# Fitting an antibody to an Asp23 family protein

The site on this Asp23 family protein from Pseudonocardia poses a mixed chemical problem. Small nonpolar side chains lie among glutamates and arginines on its helices, next to loops and a strand. A binder must cover the nonpolar surface without stranding charged or hydrogen-bonding groups away from water.

Target sequence: MARVIFGDAAVARIAAAVAAEVPGVESLRPDLSQALLGLVGAEPVRGATAAVREGRAEVVLTVVTTLGHNPRDLCVAVQRAVAERLRRETGLVATVTVTVADILL

Starting antibody Fv: VH: QVQLQQPGAELVRPGASVKLSCKASGYTFTDYAMNWFKQRPDQGLEWIGRINIEYDVAHYNQKFKDKAILTVDRSSSTAYMQLSSLTSEDSAVYYCTRYLINRLTYSPFDYWGQGTSVTVSS VL: DVVMTQTPLSLPVSLGDQASISCRSSQTTNKYGGYYILHWYLQKPGQSPKLLIYKVSNLASGVPDRFSGSGSGTDFTLKISRVEAEDLGVYFCSQRYGASWTFGGGTKLEIK

The predicted pose of the binder on its target:
């Protein structure tokens, strides 16, 4: 019996790719908190961090949107899309936190 | 001078696999996802899936999740689609086309490869 | 799954005629920032598709202004005010629904 084990970076890459494809997401952006955590030695994934523990994932995403999108609705759409994909692809139950770092005109 | 280069034709036997290539040039490869479409003469265009180049992550149409595998070689700016367990239903023209990511996900498919004609016959 | 239905399947015209092509979605496409993610493509014989109209009504670069697009909700229309020989081919509408893309079955614009 061989199991695929998904590490933090793999989960972060999946989450970032899904988030980048949600309509209304202009881009993903690292924030200052991620810059400080980069000293832990993991290779950063632009706009996403993940911590995987015992069938669960804690995912933080930082996105940029444009004027004309409801930020709350956008965050919900991103949270749903990422959680659904992670469950289907990895079997992990994800807690997804989405931060809107900027709204472009 | 954006270009997406695809081989013109592939002749394959039933039950085999084929790996189709799409070589990109003239733009920043990692800013885009590469999308793949199937076109049969009587059936129009079917979206197979896309691969986000920066993150190396694919998303598939449910109909094709057991048929197609999308991969990328960033060093050669080439995207690949492997089709497995080929049958006559897989005979079609297959296109690659780019889709801008991380700037506005409303982007259309603005550049298309010339297509690869796959013929599955004994 | 979302289905895109184009009518007519074949549209025979004379050069100089007005042409109108309809695209209907089985479900309303998502609208983000005031935009439907609905595009039109023209595929001439032996060629790959070429972008014609994006986001319902915006002409792609180099597309003449005899082309126009309109619509909302589930019903979208492409019009050609005066058909020219270079306009012949198969027209496709497309939309994004969730993470997926769906194309209509096509409308063949051809000479009577």
């Amino acid at each position: 019996m061989a199991r695929v084990i998904f590490g933090d970076a793999a989960v972060a890459r999946i989450a970032a790719a899904v988030a980048a494809e949600v309509p209304g997401v202009e881009s993903l952006r690292p924030d200052l908190s991620q810059a400080l955590l980069g000293l832990v030695g993991a290779e950063p994934v632009r706009g996403a961090t993940a911590a995987v523990r015992e069938g669960r994932a804690e995912v933080v995403l930082t996105v940029v949107t444009t004027l004309g999108h409801n930020p709350r609705d956008l965050c919900v759409a991103v949270q749903r899309a990422v959680a659904e994909r992670l469950r289907r692809e990895t079997g992990l139950v994800a807690t997804v936190t989405v931060t809107v770092a900027d709204i472009l005109l | 001078q954006v270009q997406l280069q695809q081989p013109g034709a592939e002749l394959v036997r039933p039950g085999a696999s084929v790996k189709l290539s799409c070589k990109a040039s003239g733009y920043t490869f990692t800013d885009y996802a590469m999308n793949w479409f199937k076109q049969r003469p009587d059936q129009g265009l079917e979206w197979i899936g896309r691969i986000n180049i920066e993150y190396d992550v694919a998303h598939y149409n449910q109909k094709f999740k057991d048929k197609a595998i999308l991969t990328v070689d960033r060093s050669s700016s080439t995207a690949y689609m492997q089709l497995s367990s080929l049958t006559s239903e897989d005979s079609a023209v297959y296109y690659c086309t780019r889709y801008l990511i991380n700037r506005l996900t409303y982007s259309p498919f603005d550049y298309w490869g010339q297509g690869t004609s796959v013929t599955v016959s004994s | 799954d979302v289905v895109m239905t184009q009518t007519p399947l074949s549209l025979p015209v004379s050069l100089g005629d007005q042409a109108s092509i309809s695209c209907r979605s089985s479900q309303t496409t998502n609208k983000y920032g005031g935009y439907y993610i609905l595009h039109w493509y023209l595929q001439k014989p032996g060629q790959s598709p070429k972008l014609l109209i994006y986001k319902v009504s915006n002409l792609a670069s180099g597309v003449p202004d005899r082309f126009s697009g309109s619509g909302s909700g589930t019903d979208f229309t492409l019009k050609i005010s005066r058909v020219e020989a270079e306009d012949l081919g198969v027209y496709f509408c497309s939309q994004r629904y969730g993470a997926s893309w769906t194309f209509g079955g096509g409308t063949k614009l051809e000479i009577k």

All structures and binding effects here are predictions, and none is measured. HC and LC mark the antibody's heavy and light chains, each numbered sequentially, and residues without a chain label belong to the target. Each mutant is made from, and compared with, the best design so far, called the baseline.

## 1. HC Y55Q and LC Y32N

HC Y55, in CDR-H2, lies against A16, A17 and V45 and hydrogen-bonds to the R46 backbone. LC Y32, in CDR-L1, rests on P23. Set against the baseline, this mutant is predicted to be a far weaker binder. It has no reliable modelled placement, perhaps because small amides cannot replace the surface of two aromatic rings. Neither edit is kept.

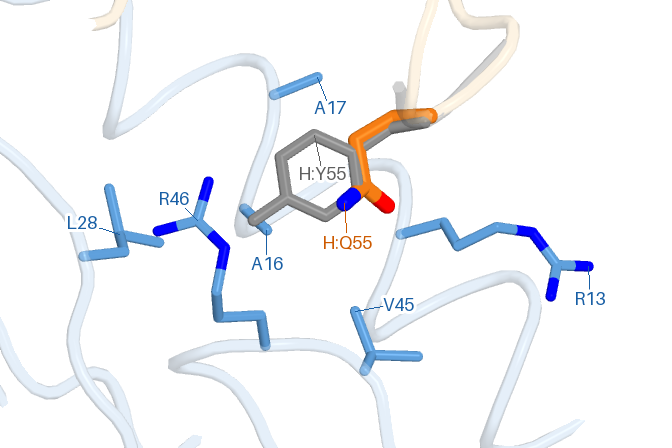
HC Y55Q is laid onto the earlier pose near R13, A16, A17, L28, V45 and R46, with the old side chain gray, the new one orange and target residues blue. Dashes in these pictures mark polar contacts in a single prediction; the description keeps to bonds found in a majority of the models.

## 2. HC L104G and LC I37V

HC L104, in CDR-H3, touches E26, while LC I37, in CDR-L1, touches P23. These edits yield a binder expected to grip the target more firmly. Neither new residue makes a lasting contact, so direct interactions do not explain the gain, though less bulk may let the loops settle better. Both edits enter the baseline.

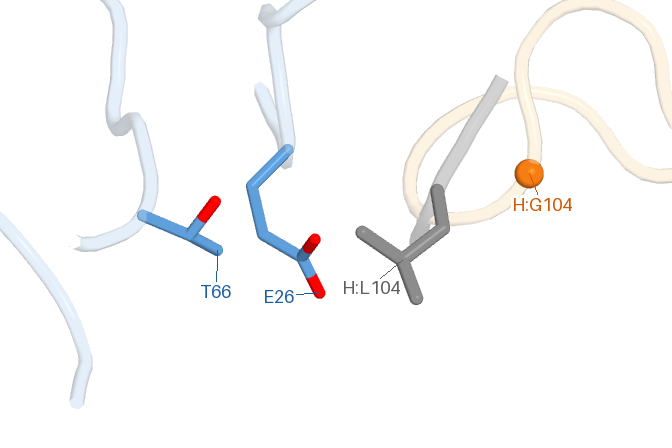
HC L104G is shown with E26 and T66.

## 3. HC Y55N and HC R103F

HC Y55 covers A16, A17 and V45. HC R103, in CDR-H3, holds E26 through packing, a salt bridge and a hydrogen bond between backbones. The mutant's predicted affinity drops sharply, and its position on the target is uncertain. Lost ring packing or lost charge pairing could be responsible. The baseline stands.

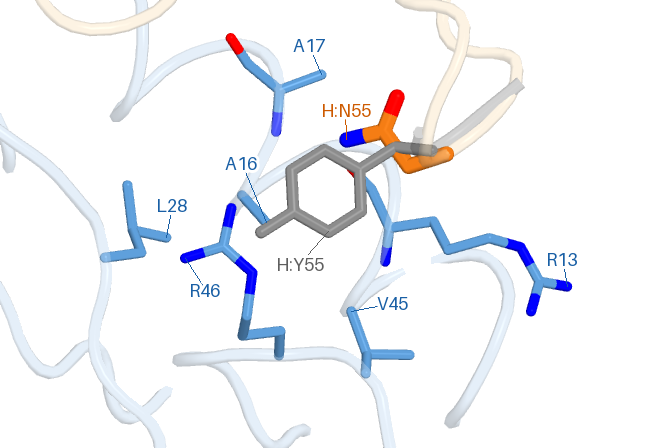
HC Y55N is overlaid on the earlier pose beside R13, A16, A17, L28, V45 and R46.

## 4. HC L100P and HC N102G

Within CDR-H3, HC L100 has no persistent target contact and HC N102 leans on E26. Introduce these edits and you get essentially no shift in predicted binding. The proline stays off the target, the glycine grazes A20, V25, E26 and S27, and HC I101 loses its contact with E21. The edits might each be neutral or might cancel out, and the baseline is unchanged.

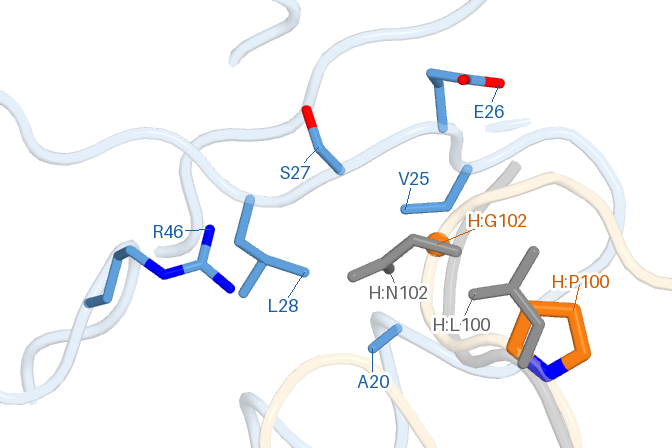
HC N102G and HC L100P appear with A20, V25, E26, S27, L28 and R46.

## 5. HC R103Y

HC R103 engages both the side chain and the backbone of E26, on the target strand. The tyrosine mutant is computed to be a much weaker binder than the baseline and is discarded. No dependable complex emerges. Tyrosine has the same backbone groups but no positive charge, which suggests that this baseline relies on arginine's charge or flexible reach.

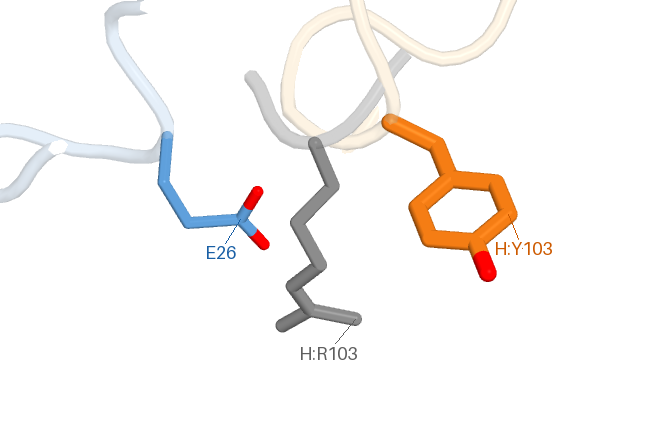
HC R103Y is shown with E26.

## 6. HC R50W and LC R96E

HC R50 in CDR-H2 and LC R96 in CDR-L3 both form salt bridges with the helix residue E21. The edits yield a binder predicted to grip far less firmly, with no well-defined docking. E21 loses both positive partners and would face another carboxylate, a likely source of repulsion. Both arginines stay.

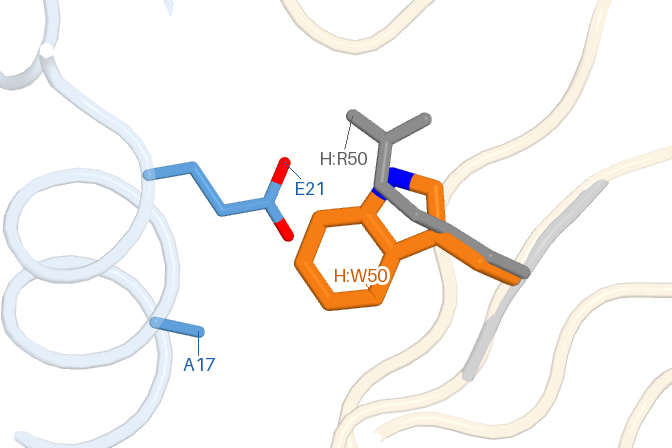
HC R50W is placed on the earlier pose next to A17 and E21.

## 7. HC Y55P

HC Y55 spans A16, A17 and V45 and reaches the R46 backbone. With proline there, computed affinity falls steeply. The antibody docks differently, and proline contacts only A17. It lacks tyrosine's reach and hydroxyl and may also distort the loop, so the loss need not reflect packing alone. The edit is dropped.

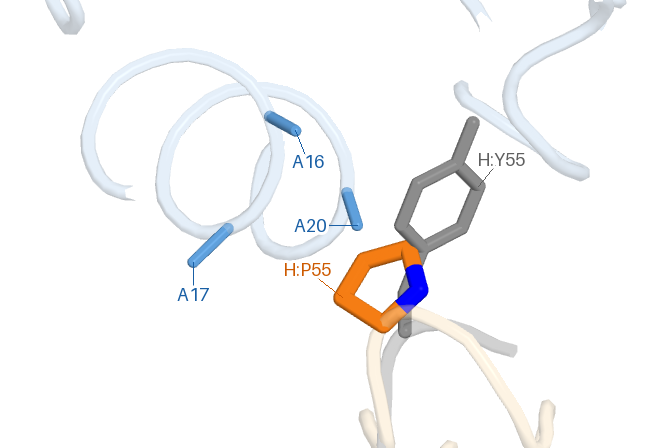
HC Y55P appears with A16, A17 and A20, with the old binder laid onto the new pose.

## 8. HC Y55L and HC T105A

HC Y55 occupies the nonpolar patch around A16, and HC T105, in CDR-H3, sits against E21. Make both edits and you get a large decline in predicted binding. Leucine keeps A16 and A17 but misses V45 and the R46 backbone, while alanine only brushes E21 and P23. HC N52 also loses A17, and HC I101 loses E21. Hydrophobicity alone may be insufficient at HC 55, although the threonine edit could share the blame. Neither is retained.

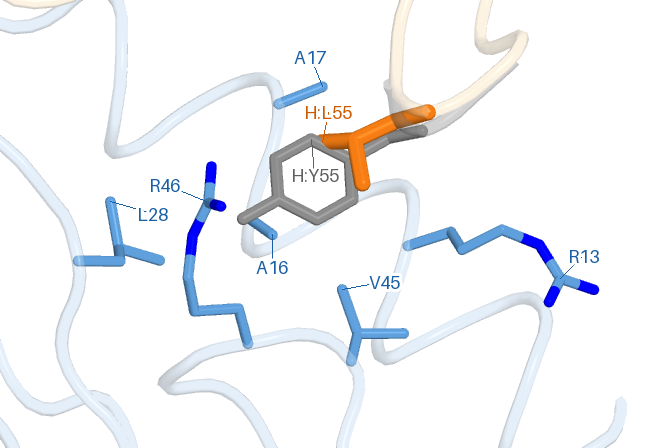
HC Y55L is shown among R13, A16, A17, L28, V45 and R46.

## 9. HC E54K

HC E54, in CDR-H2, forms a salt bridge with R46 in a target loop. Against the baseline, the lysine mutant is predicted to be a far weaker binder, and it cannot be placed reliably. This single edit probably turns attraction to R46 into repulsion. Glutamate stays.

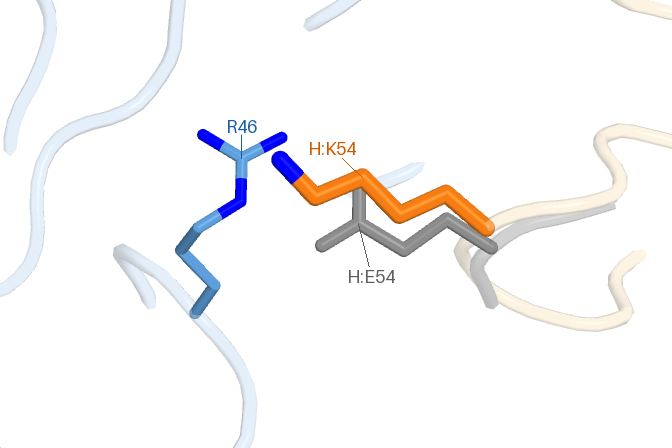
HC E54K is superimposed on the earlier pose beside R46.

## 10. HC Y55D and HC T105S

HC Y55 lies over A16, A17 and V45, and HC T105 touches E21. These edits yield a binder expected to hold the target much less firmly, with no settled binding mode. Burying aspartate against nonpolar side chains would be costly, and serine lacks threonine's methyl group, so both could contribute. The baseline remains.

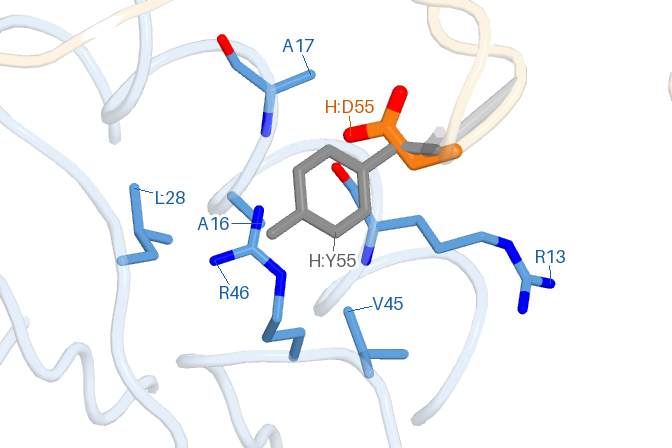
HC Y55D is laid onto the earlier pose with R13, A16, A17, L28, V45 and R46.

## 11. HC N102G

HC N102, which rests against E26, now changes alone. The mutant's predicted affinity increases, and it becomes the baseline. Glycine only skims A20, V25 and E26, so the benefit may come from backbone freedom or reduced crowding beside the strand. Mutant 4 differs only by HC L100P, which implies that the proline offsets this gain. A neutral pair can conceal a useful edit.

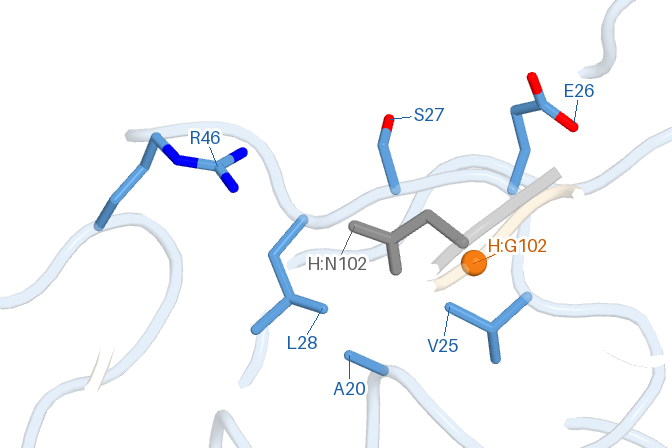
HC N102G is shown with A20, V25, E26, S27, L28 and R46.

## 12. HC I101F and LC G33L

HC I101, in CDR-H3, fits against A20 and E21, while LC G33, in CDR-L1, just reaches H69. Enlarge both and you get a steep decline in modelled binding. Phenylalanine keeps only A20, and leucine meets P23 and H69. The added bulk may disturb the fit despite those new contacts. Both edits are set aside.

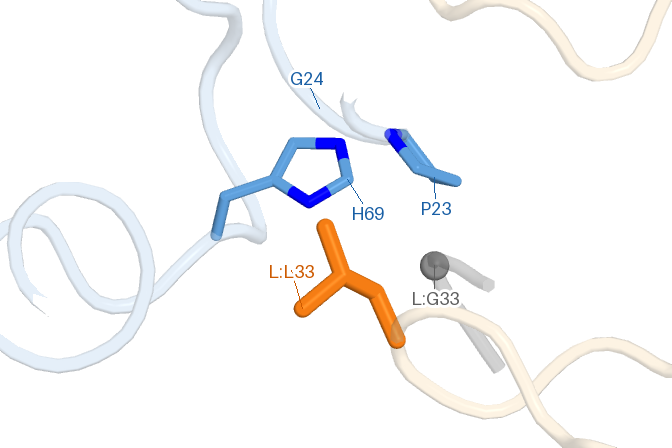
LC G33L appears with P23, G24 and H69, with the old binder laid onto the new pose.

## 13. HC Y55R and HC I101Y

In this baseline, HC Y55 touches R13 as well as its earlier partners, and HC I101 contacts A20 and E21. The mutant is computed to be a much weaker binder, without a trustworthy docked structure. Arginine could be repelled by R13 and R46, and tyrosine could crowd the helix. The baseline holds.

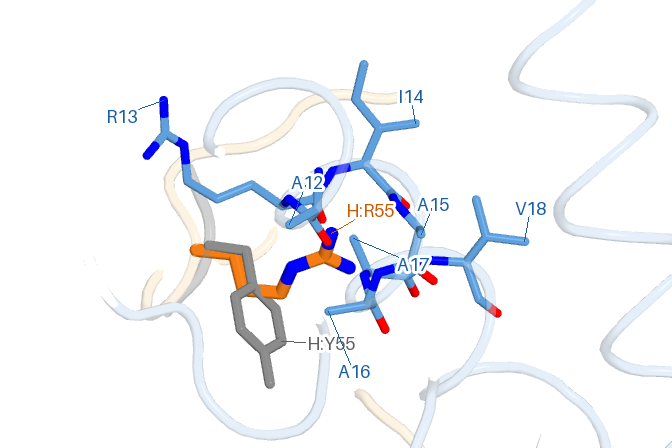
HC Y55R is overlaid on the earlier pose along target residues A12 to V18.

## 14. HC H59E and HC F109L

HC H59, in CDR-H2, touches and hydrogen-bonds to R85. HC F109, in CDR-H3, has no sustained target contact. The edits yield a binder predicted to grip more firmly, and both are carried forward. Glutamate forms salt bridges with the helix residues R85 and R88, leucine stays off the target, and LC Y32 gains a hydrogen bond to T66. Charge pairing is a plausible cause, but an indirect effect of the leucine cannot be excluded.

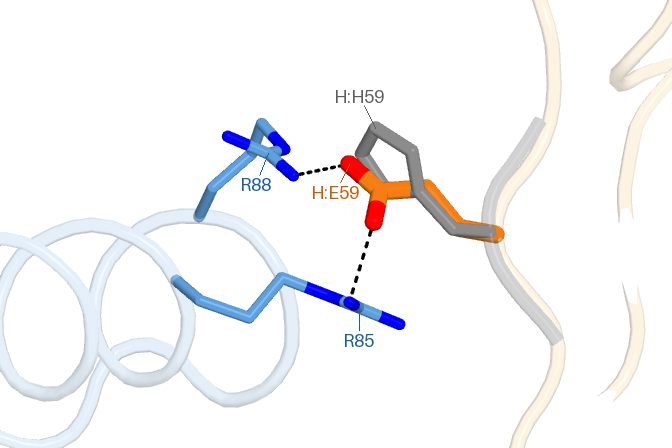
HC H59E is shown with R85 and R88.

## 15. HC V57N and HC Y99Q

HC V57, in CDR-H2, nestles against R13, I14 and A17, while HC Y99, in CDR-H3, lightly touches E21. Predicted affinity decreases greatly, and the complex is poorly defined. Asparagine probably suits the nonpolar contact less well than valine, and losing the tyrosine may unsettle its loop. Neither edit is adopted.

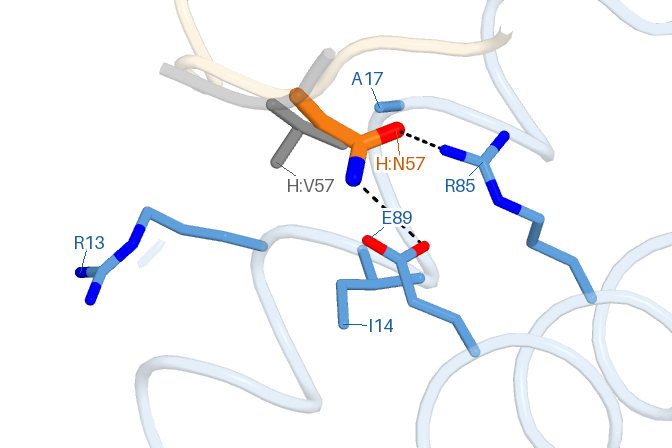
HC V57N appears with R13, I14, A17, R85 and E89.

## 16. HC Y55Q and HC E59Y

HC Y55 bridges the helix around A16 and the loop at V45 and R46, while HC E59 pairs with R85 and R88. Introduce these edits and you get a large decline in computed binding. The antibody shifts, glutamine touches only R13, and the new tyrosine rests on R85 without either salt bridge. LC Y32 also loses G24, T66 and H69, suggesting that CDR-H2 helps position the light chain on the target. The baseline is retained.

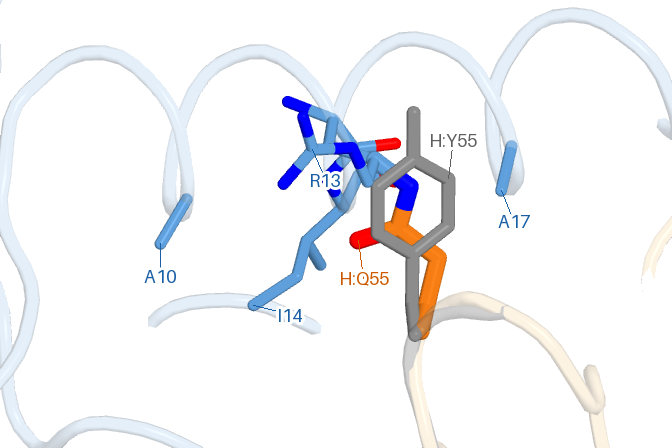
HC Y55Q appears with A10, R13, I14 and A17, with the old binder laid onto the new pose.

## 17. HC R50I and HC Y106F

HC R50 forms a salt bridge with E21, and HC Y106, in CDR-H3, lies against P23. This mutant is predicted to be a far weaker binder than the baseline and is rejected. Its placement is unresolved. Phenylalanine preserves the ring, so the lost charge is the likelier cause, consistent with mutant 6, though neither mutant isolates it.

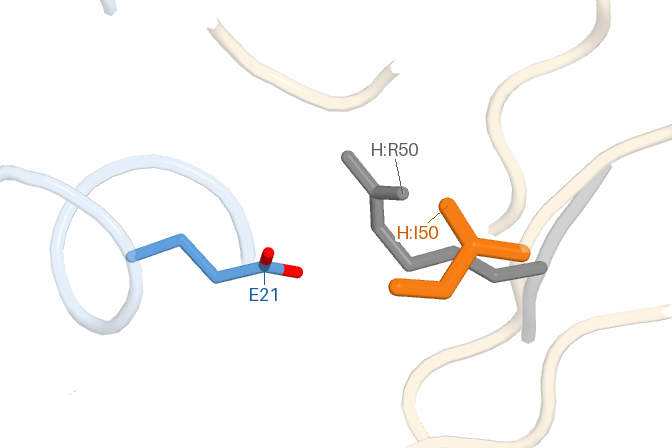
HC R50I is placed on the earlier pose beside E21.

## 18. HC A58E and HC G104Y

Both residues hydrogen-bond through their backbones, HC A58 in CDR-H2 to R85, and HC G104 to the V25 backbone. The mutant's expected affinity falls sharply, and no convincing arrangement emerges. Tyrosine may block the close approach that glycine allows, although the glutamate could also interfere. Neither edit is kept.

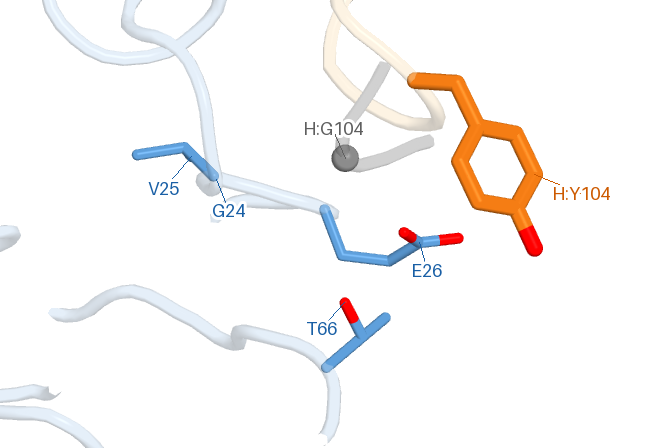
HC G104Y is shown with G24, V25, E26 and T66.

## What the target wants from a binder

The best design carries HC H59E, HC N102G, HC L104G, HC F109L and LC I37V. It is predicted to bind far better than the starting antibody, and its interface is modelled with confidence.

Final sequence: VH: QVQLQQPGAELVRPGASVKLSCKASGYTFTDYAMNWFKQRPDQGLEWIGRINIEYDVAEYNQKFKDKAILTVDRSSSTAYMQLSSLTSEDSAVYYCTRYLIGRGTYSPLDYWGQGTSVTVSS VL: DVVMTQTPLSLPVSLGDQASISCRSSQTTNKYGGYYVLHWYLQKPGQSPKLLIYKVSNLASGVPDRFSGSGSGTDFTLKISRVEAEDLGVYFCSQRYGASWTFGGGTKLEIK

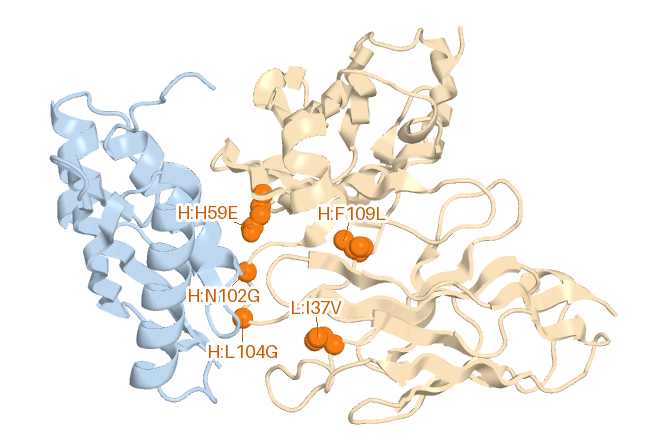
The whole final complex shows the target in pale blue, the binder in pale orange and side chains that differ from the start as orange spheres.

The predictions favor covering the nonpolar helix face with HC V57 and HC Y55, supported by HC N52 at A17. Tyrosine offers both a broad ring and a hydrogen bond to the R46 backbone. Every mutant replacing it fares far worse, although only proline is tested alone.

They also favor complementary charges around that patch: HC R50 and LC R96 at E21, HC E54 at R46, and HC E59 at R85 and R88. Beside the strand, the preferred arrangement is HC R103 between glycines at HC 102 and HC 104, with backbone hydrogen bonds to E26 and V25. HC I101 fits against E21, and the rings of HC Y106 and LC Y32 cover P23, the latter also hydrogen-bonding to T66.

On this computed evidence, avoid removing or reversing the paired charges, replacing HC Y55, making HC 57 polar, or putting proline at HC 100. Be wary, too, of aromatic bulk at HC 101, HC 103 and HC 104, where CDR-H3 appears to need a close approach to the target.